Engineer: The target is an acyl-CoA thioesterase from Cyanophyceae: MSEEQQNQPQLPPTDAIDSPSTQLLENWYKYPVRVQPHHTDYAGIVWHGSYIAWMEEARVECLRSIGIQFADLVALGCDLPVVDLSVRYHRSLHLGLPAVVKARMAEVSGVRIKWDYIIESPDSQELYVTAKVTLVALDREKGKIMRQLPASVQDVLSRLSTGVRG

The starting binder is this minibinder: GLRLTYTRSRDPDGNIVEDVELTIPDSDLRPEVAERFLALPDDALLERFRAITGGDAELAASLVAFARRTRRSLVRN

Here is the predicted structure of the unmutated complex.
């Protein structure tokens, strides 16, 4: 018999943070970038990996803007690895041009966090990338999916779901 | 386990559109499935991604970096 059958972990129960307000789903964090030579191949076209790095940067800055600092997650031993992603590359972005990475925490369900991304020109006339990414909270030391998000993260998310901010 | 797909198509204007999808099936129902995938060594993951992307080393490396960056940033960065 497989040991997996005996020890299936239970996902934490969902609570108010699993049903974020419409306001959270509608707010985009905007992360401006300008294409530098190291972002591109020899022809000046942005590498697929550069878009991915920008999305990660935008996510980190978005979390910082709402009071969740990456250093705090590190101190708690909490990793946020990807368990689901969908990326669509629509058209090329070229050396020297500006773009905006738009990131949104679209849904939080237990220990899973879904992110939406759009990468477009600053005037929104050219679409480069769309993406959806699901992260899961992992206890780095144990290599186990956490039972719940860290309390500090839950507190921040609670305030966002209950408050309207100008 | 792991499901990874890569497709190329043309939109109505003739532009090349590329889709990349990565999913760990049953991870919602059986978290230990995700835990086993997340524990794979980077070289094993890279080999799997290279096979699926038809040997595209740049794309495969980008996918490995993306799948593991949060985890690796706590150790190396």
């Amino acid at each position: 018999m497989s040991e997996e059958q005996q020890n299936q972990p239970q996902l934490p129960p969902t609570d108010a943070i699993d049903s974020p307000s419409t306001q959270l789903l509608e707010n985009w964090y905007k992360y401006p970038v300008r294409v530098q030579p190291h972002h591109t191949d020899y022809a000046g076209i942005v590498w697929h990996g550069s878009y991915i790095a920008w999305m990660e940067e935008a996510r980190v800055e978005c979390l910082r803007s709402i009071g969740i600092q990456f250093a705090d997650l590190v101190a708690l031993g909490c990793d946020l690895p990807v368990v689901d992603l969908s990326v669509r590359y629509h058209r090329s972005l070229h050396l020297g041009l500006p773009a905006v990475v738009k990131a949104r925490m679209a849904e939080v369900s237990g220990v899973r966090i879904k992110w939406d991304y759009i990468i477009e020109s600053p005037d929104s006339q050219e679409l480069y990338v769309t993406a959806k990414v699901t992260l899961v909270a992992l206890d780095r030391e144990k290599g186990k999916i956490m039972r719940q998000l860290p309390a500090s993260v839950q507190d921040v998310l609670s305030r966002l779901s209950t408050g309207v901010r100008g | 386990g792991l499901r990874l797909t890569y497709t190329r198509s043309r939109d109505p204007d003739g532009n090349i559109v590329e889709d990349v999808e990565l999913t760990i099936p049953d991870s919602d129902l059986r978290p230990e499935v995700a835990e086993r995938f997340l524990a794979l060594p980077d070289d094993a993951l890279l080999e799997r991604f290279r096979a699926i992307t038809g040997g595209d080393a740049e794309l495969a490396a980008s996918l490995v970096a993306f799948a593991r960056r949060t985890r690796r940033s706590l150790v190396r960065n």

Analyst: Every structure and binding effect here is predicted, not measured.

Engineer: What happens with Ile24Tyr and Thr70Phe in the binder?

Analyst: The pair is predicted to be tolerated, with no gain, so the starting design remains the incumbent. Strand position 24 keeps its backbone hydrogen bond and packing with target Val83. In the third helix, Phe70 lies against target Val82, giving up threonine's contacts with target Asp79 and Leu80. The pose shifts, and binder Asp26 replaces Asp28 as the salt-bridge partner of target Arg112.

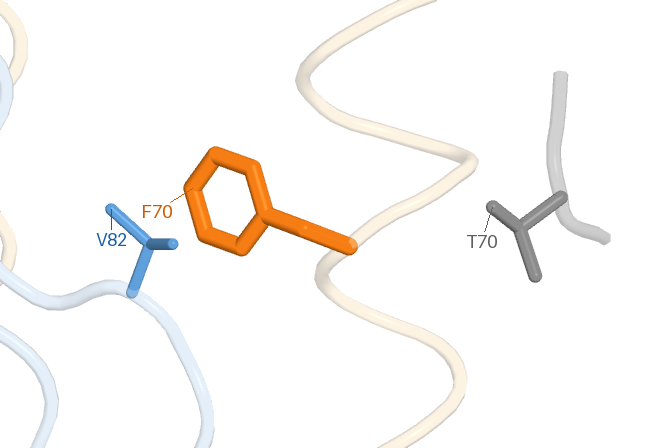
Thr70Phe by target Val82, with the old binder laid onto the new pose, the old side chain gray, the new orange and target residues blue. These views use one predicted model apiece and draw its polar contacts as dashes; the text follows the consensus of the predictions, so the two can differ.

Engineer: What about Glu18Trp with Arg36Asp?

Analyst: They are predicted to be severely damaging, leaving no reliable pose. Binder Glu18 hydrogen-bonds to target His48 and pairs with the backbone of target Tyr89, while binder Arg36 has no steady contact. Tryptophan may be too bulky, but the charge reversal could also matter.

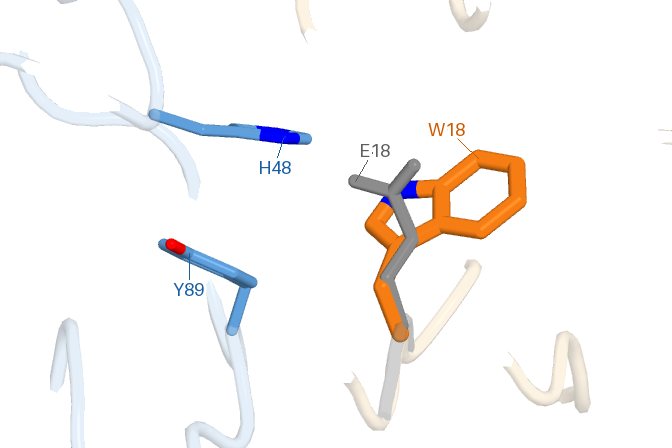
Glu18Trp with target His48 and Tyr89.

Engineer: And Glu32Ile with Leu38Lys?

Analyst: Affinity is expected to fall sharply, and no dependable placement emerges. In the binder's first helix, Glu32 has no stable target partner, but Leu38 rests against target Pro81 and Leu138. A charged lysine probably suits that nonpolar patch poorly.

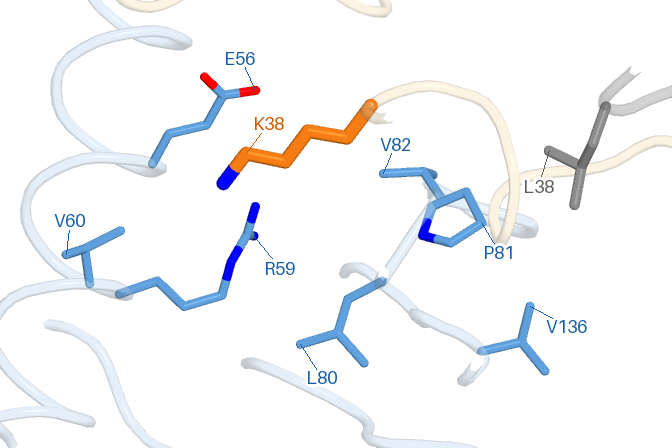
Leu38Lys laid onto the earlier design's pose, near target residues including Leu80, Pro81 and Val82.

Engineer: How do Asp19Phe and Phe66Tyr fare?

Analyst: The modelled interaction gets much weaker, with the pose left uncertain. Phe19 cannot make aspartate's salt bridge to target Arg88. Binder Phe66 sits among target Ile52, Val82, Leu85 and Val133, where an added hydroxyl may be hard to accommodate. Either edit could be responsible.

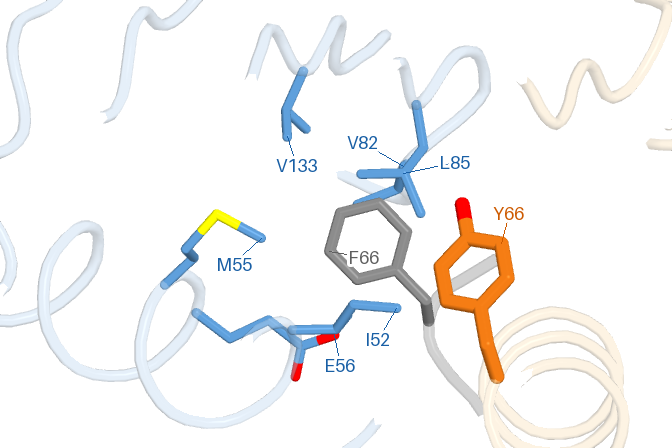
Phe66Tyr among target residues including Ile52, Val82, Leu85 and Val133.

Engineer: Suppose the candidate carries Val20Thr and Asp28Met.

Analyst: That is predicted to diminish binding greatly, and the binder finds no convincing position. Its Val20 pairs with the backbone of target Val87, and its Asp28 forms a salt bridge with target Arg112. Threonine adds polarity at the strand pairing and methionine removes the charge, so both are plausible causes.

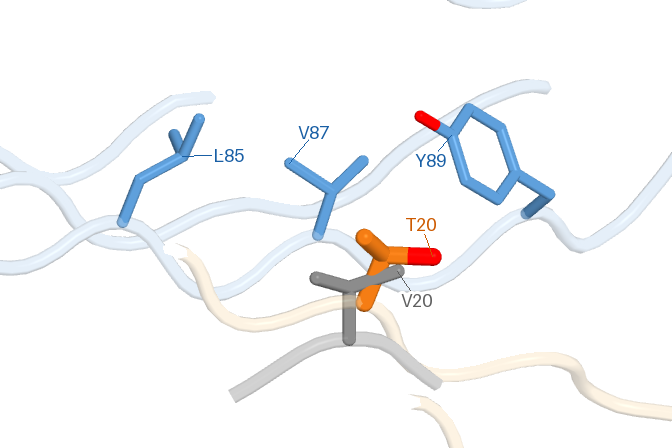
Val20Thr with target Leu85, Val87 and Tyr89.

Engineer: What does Asp19Phe do alongside Glu35Ile?

Analyst: This combination is predicted to be very damaging, again without a trustworthy pose. Besides the charge facing target Arg88, it removes binder Glu35, which contacts target Lys144 and hydrogen-bonds to the backbone of target Ile145. Isoleucine's side chain cannot make that bond.

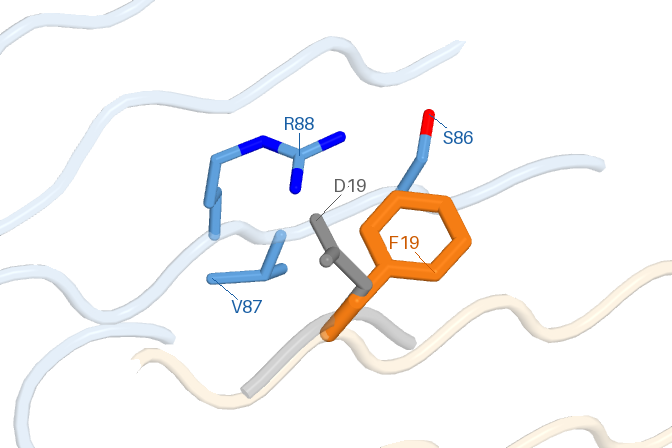
Asp19Phe with target Ser86, Val87 and Arg88.

Engineer: And Glu18Asn with Arg30Pro?

Analyst: They are expected to reduce affinity drastically, and the placement is unresolved. Asparagine shortens the side chain that reached target His48. Binder Arg30 has no steady contact, but proline could distort its loop just before the first helix.

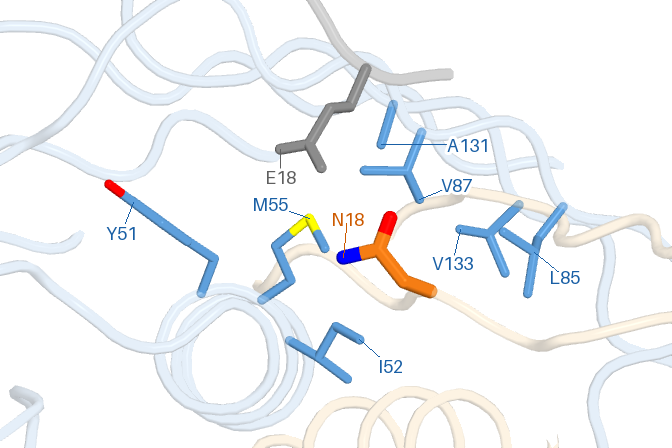
Glu18Asn laid onto the earlier design's pose, near target residues including Tyr51, Ile52 and Val87.

Engineer: What if Glu18Asn comes with Glu58Ser?

Analyst: That pair is predicted to boost binding, and it becomes the incumbent. Asn18 loses target His48 but keeps its backbone bond and packing with target Tyr89. Ser58 only grazes target Trp47 and His48, whereas glutamate lay against Trp47 and bonded to the backbone of target Gly49. The binder shifts, its Asp26 forming a salt bridge with target Arg112 and its Leu29 meeting target Val83. The smaller side chains may permit a better fit. Asn18 is evidently acceptable here, which casts suspicion on Pro30 in the previous candidate.

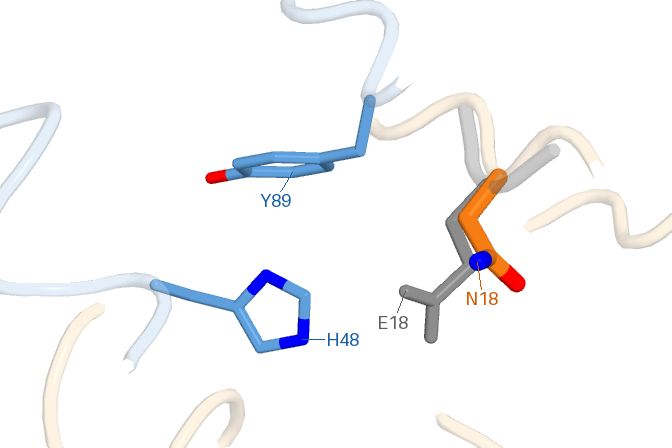
Glu18Asn with target His48 and Tyr89.

Engineer: What comes of Asp42Glu alone?

Analyst: The modelled interaction gets stronger, and the edit is kept. Neither residue at this position in the binder's second helix steadily touches the target, so contacts don't explain the gain. Glutamate generally favors helices more than aspartate does, which might help.

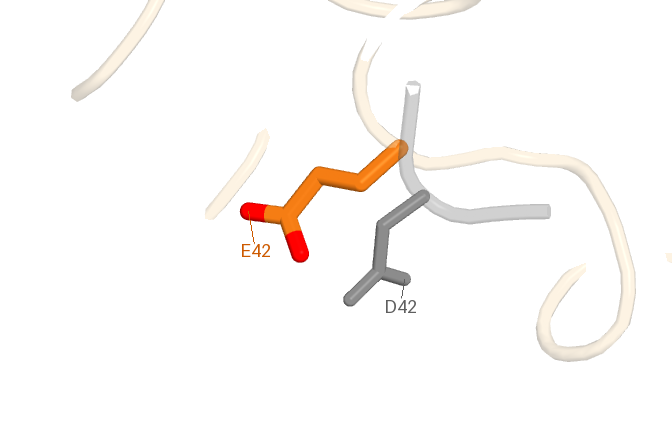
Asp42Glu, with no target residue close enough to draw.

Engineer: How about Asp19Glu and Asp26Lys?

Analyst: They are predicted to diminish binding severely. Glu19 preserves the salt bridge to target Arg88, but Lys26, in the binder's loop, loses the one to target Arg112. The charge reversal is the likelier cause, although the binder's strand also loses packing against target Tyr89 and Val83.

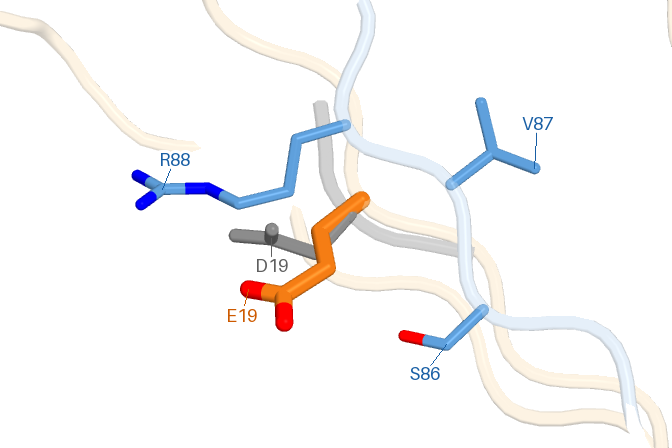
Asp19Glu with target Ser86, Val87 and Arg88.

Engineer: And Ser62Ala?

Analyst: It is predicted to be neutral, so the incumbent stands. Alanine still touches target His48 but loses serine's hydrogen bond to the backbone of target Gly49. That bond seems dispensable, perhaps because binder Ser58 picks up one to target His48.

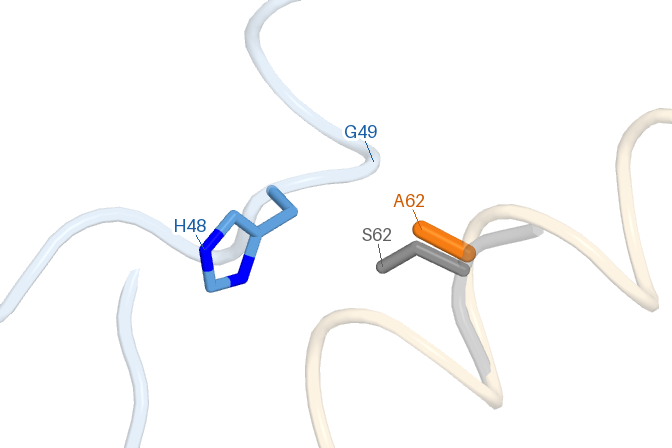
Ser62Ala with target His48 and Gly49.

Engineer: What do Ile16Asp and Thr53Val do?

Analyst: Together they are expected to enhance affinity, and both carry forward. Binder position 16 only brushes target Tyr89 and His90 before and after, and position 53 stays out of steady contact. Any effect seems indirect: binder Asp56 gains a hydrogen bond to target His48, Ser58 replaces Ser62 in bonding to target Gly49, and binder Thr70 meets target Pro81.

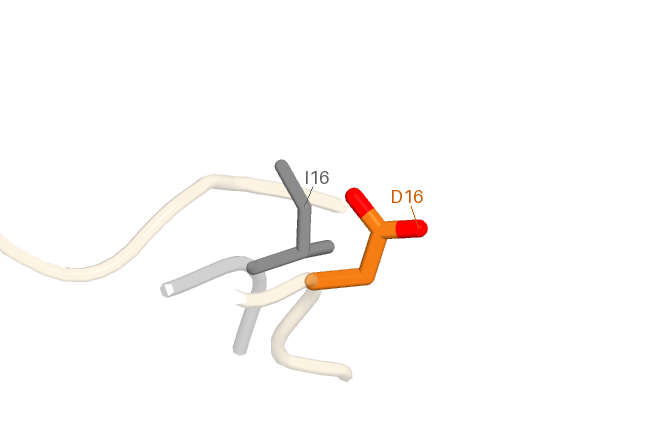
Ile16Asp, with no target residue near enough to show.

Engineer: What about Leu22Ile with Ser58Pro?

Analyst: The modelled interaction gets weaker, and the candidate is dropped. Ile22 keeps the backbone bond to target Leu85. Pro58 still rests on target Trp47 but cannot donate serine's hydrogen bond to target Gly49, and binder Asp56 loses its bond to target His48. Proline may unsettle this end of the third helix.

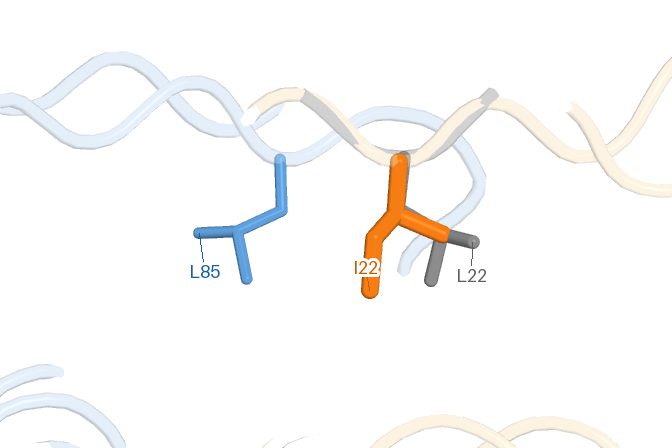
Leu22Ile, from the candidate with Ser58Pro, beside target Leu85.

Engineer: And Leu22Ile with Arg71Tyr?

Analyst: This pairing is predicted to be advantageous and becomes the incumbent. Ile22, a branched residue well suited to strands, adds packing against target Leu85 to its backbone bond. Binder position 71 has no steady contact either way, while binder Phe66 moves from target Ile52 and Leu85 to Val82 and Val83. Neither edit earns sole credit, but Pro58 now looks the likelier cause of the previous loss.

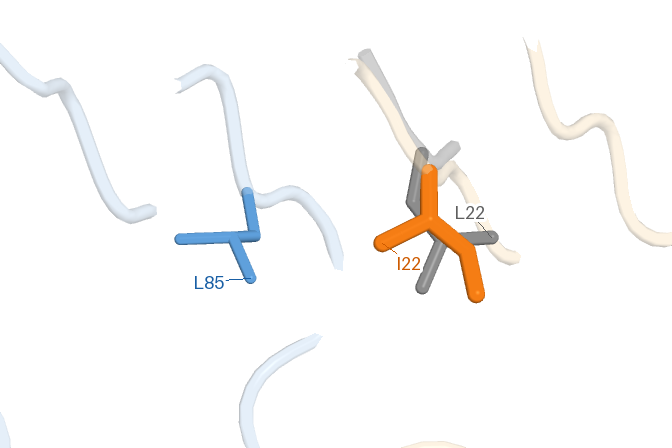
Leu22Ile, from the candidate with Arg71Tyr, beside target Leu85.

Engineer: How do Asn18Phe and Asp19Val compare?

Analyst: Predicted binding is about the same, and neither is kept. Phe18 retains the backbone bond to target Tyr89 but not the packing. Val19 touches target Arg88 without a salt bridge. That bridge therefore seems inessential here, and its loss alone may not explain the Asp19Phe results.

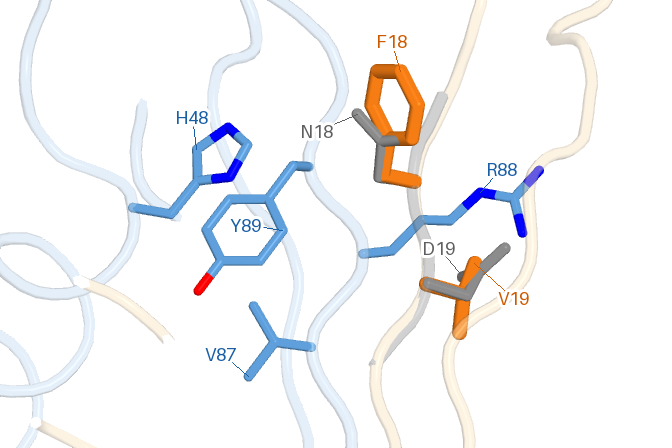
Asn18Phe and Asp19Val with target His48, Val87, Arg88 and Tyr89.

Engineer: What about Val17Glu and Ile22Leu?

Analyst: They are predicted to be tolerated, without displacing the incumbent. Glu17 hydrogen-bonds to target His90, which valine only skimmed. Leu22 keeps its backbone bond to target Leu85 but loses the packing, and binder Phe66 returns to target Ile52 and Leu85. The gains and losses may cancel.

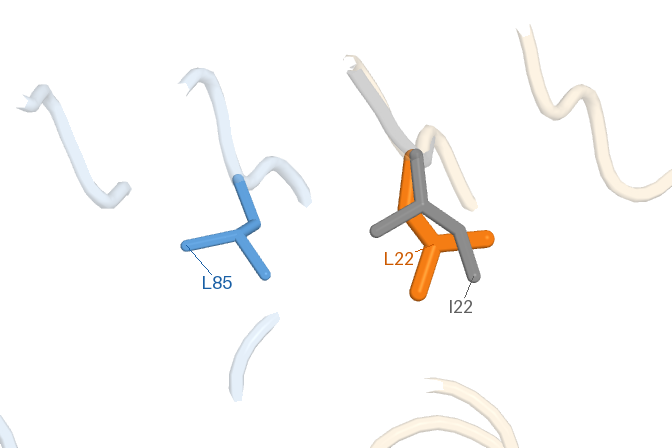
Ile22Leu beside target Leu85.

Engineer: Which design is best overall?

Analyst: The one carrying Ile16Asp, Glu18Asn, Leu22Ile, Asp42Glu, Thr53Val, Glu58Ser and Arg71Tyr. It is predicted to bind far better than the start, with a confidently modelled interface: GLRLTYTRSRDPDGNDVNDVEITIPDSDLRPEVAERFLALPEDALLERFRAIVGGDASLAASLVAFARRTYRSLVRN

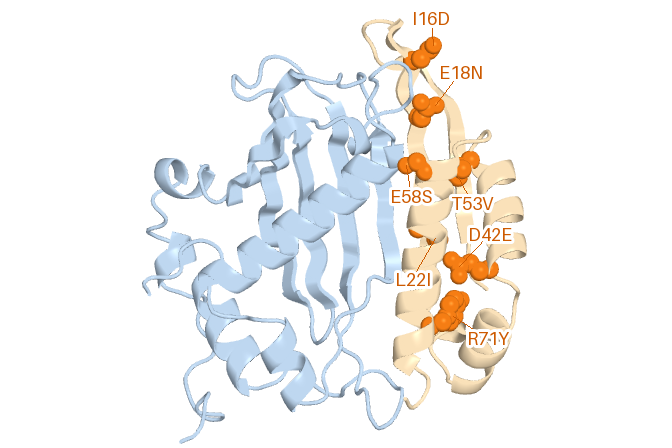
The whole final complex, target pale blue and binder pale orange, with side chains that differ from the start as orange spheres.

Engineer: So what does this target want from a binder?

Analyst: The predictions favor a strand whose positions 18, 20, 22 and 24 pair through the backbone with target Tyr89, Val87, Leu85 and Val83, with nonpolar side chains at 20, 22 and 24. They favor an acidic binder residue at 26 facing target Arg112, while the acid at 19 facing target Arg88 appears optional.

Along the third helix and the loop before it, the favored binder has Asp56 bonding to target His48, a small serine at 58 by target Trp47 and Gly49, Phe66 against target Val82 and Val83, and Arg69 paired with target Glu56.

The predictions argue against lysine at binder positions 26 or 38, proline at 30 or 58, tryptophan at 18 and phenylalanine at 19. Each of those appears only alongside another edit, so these cautions remain inferences.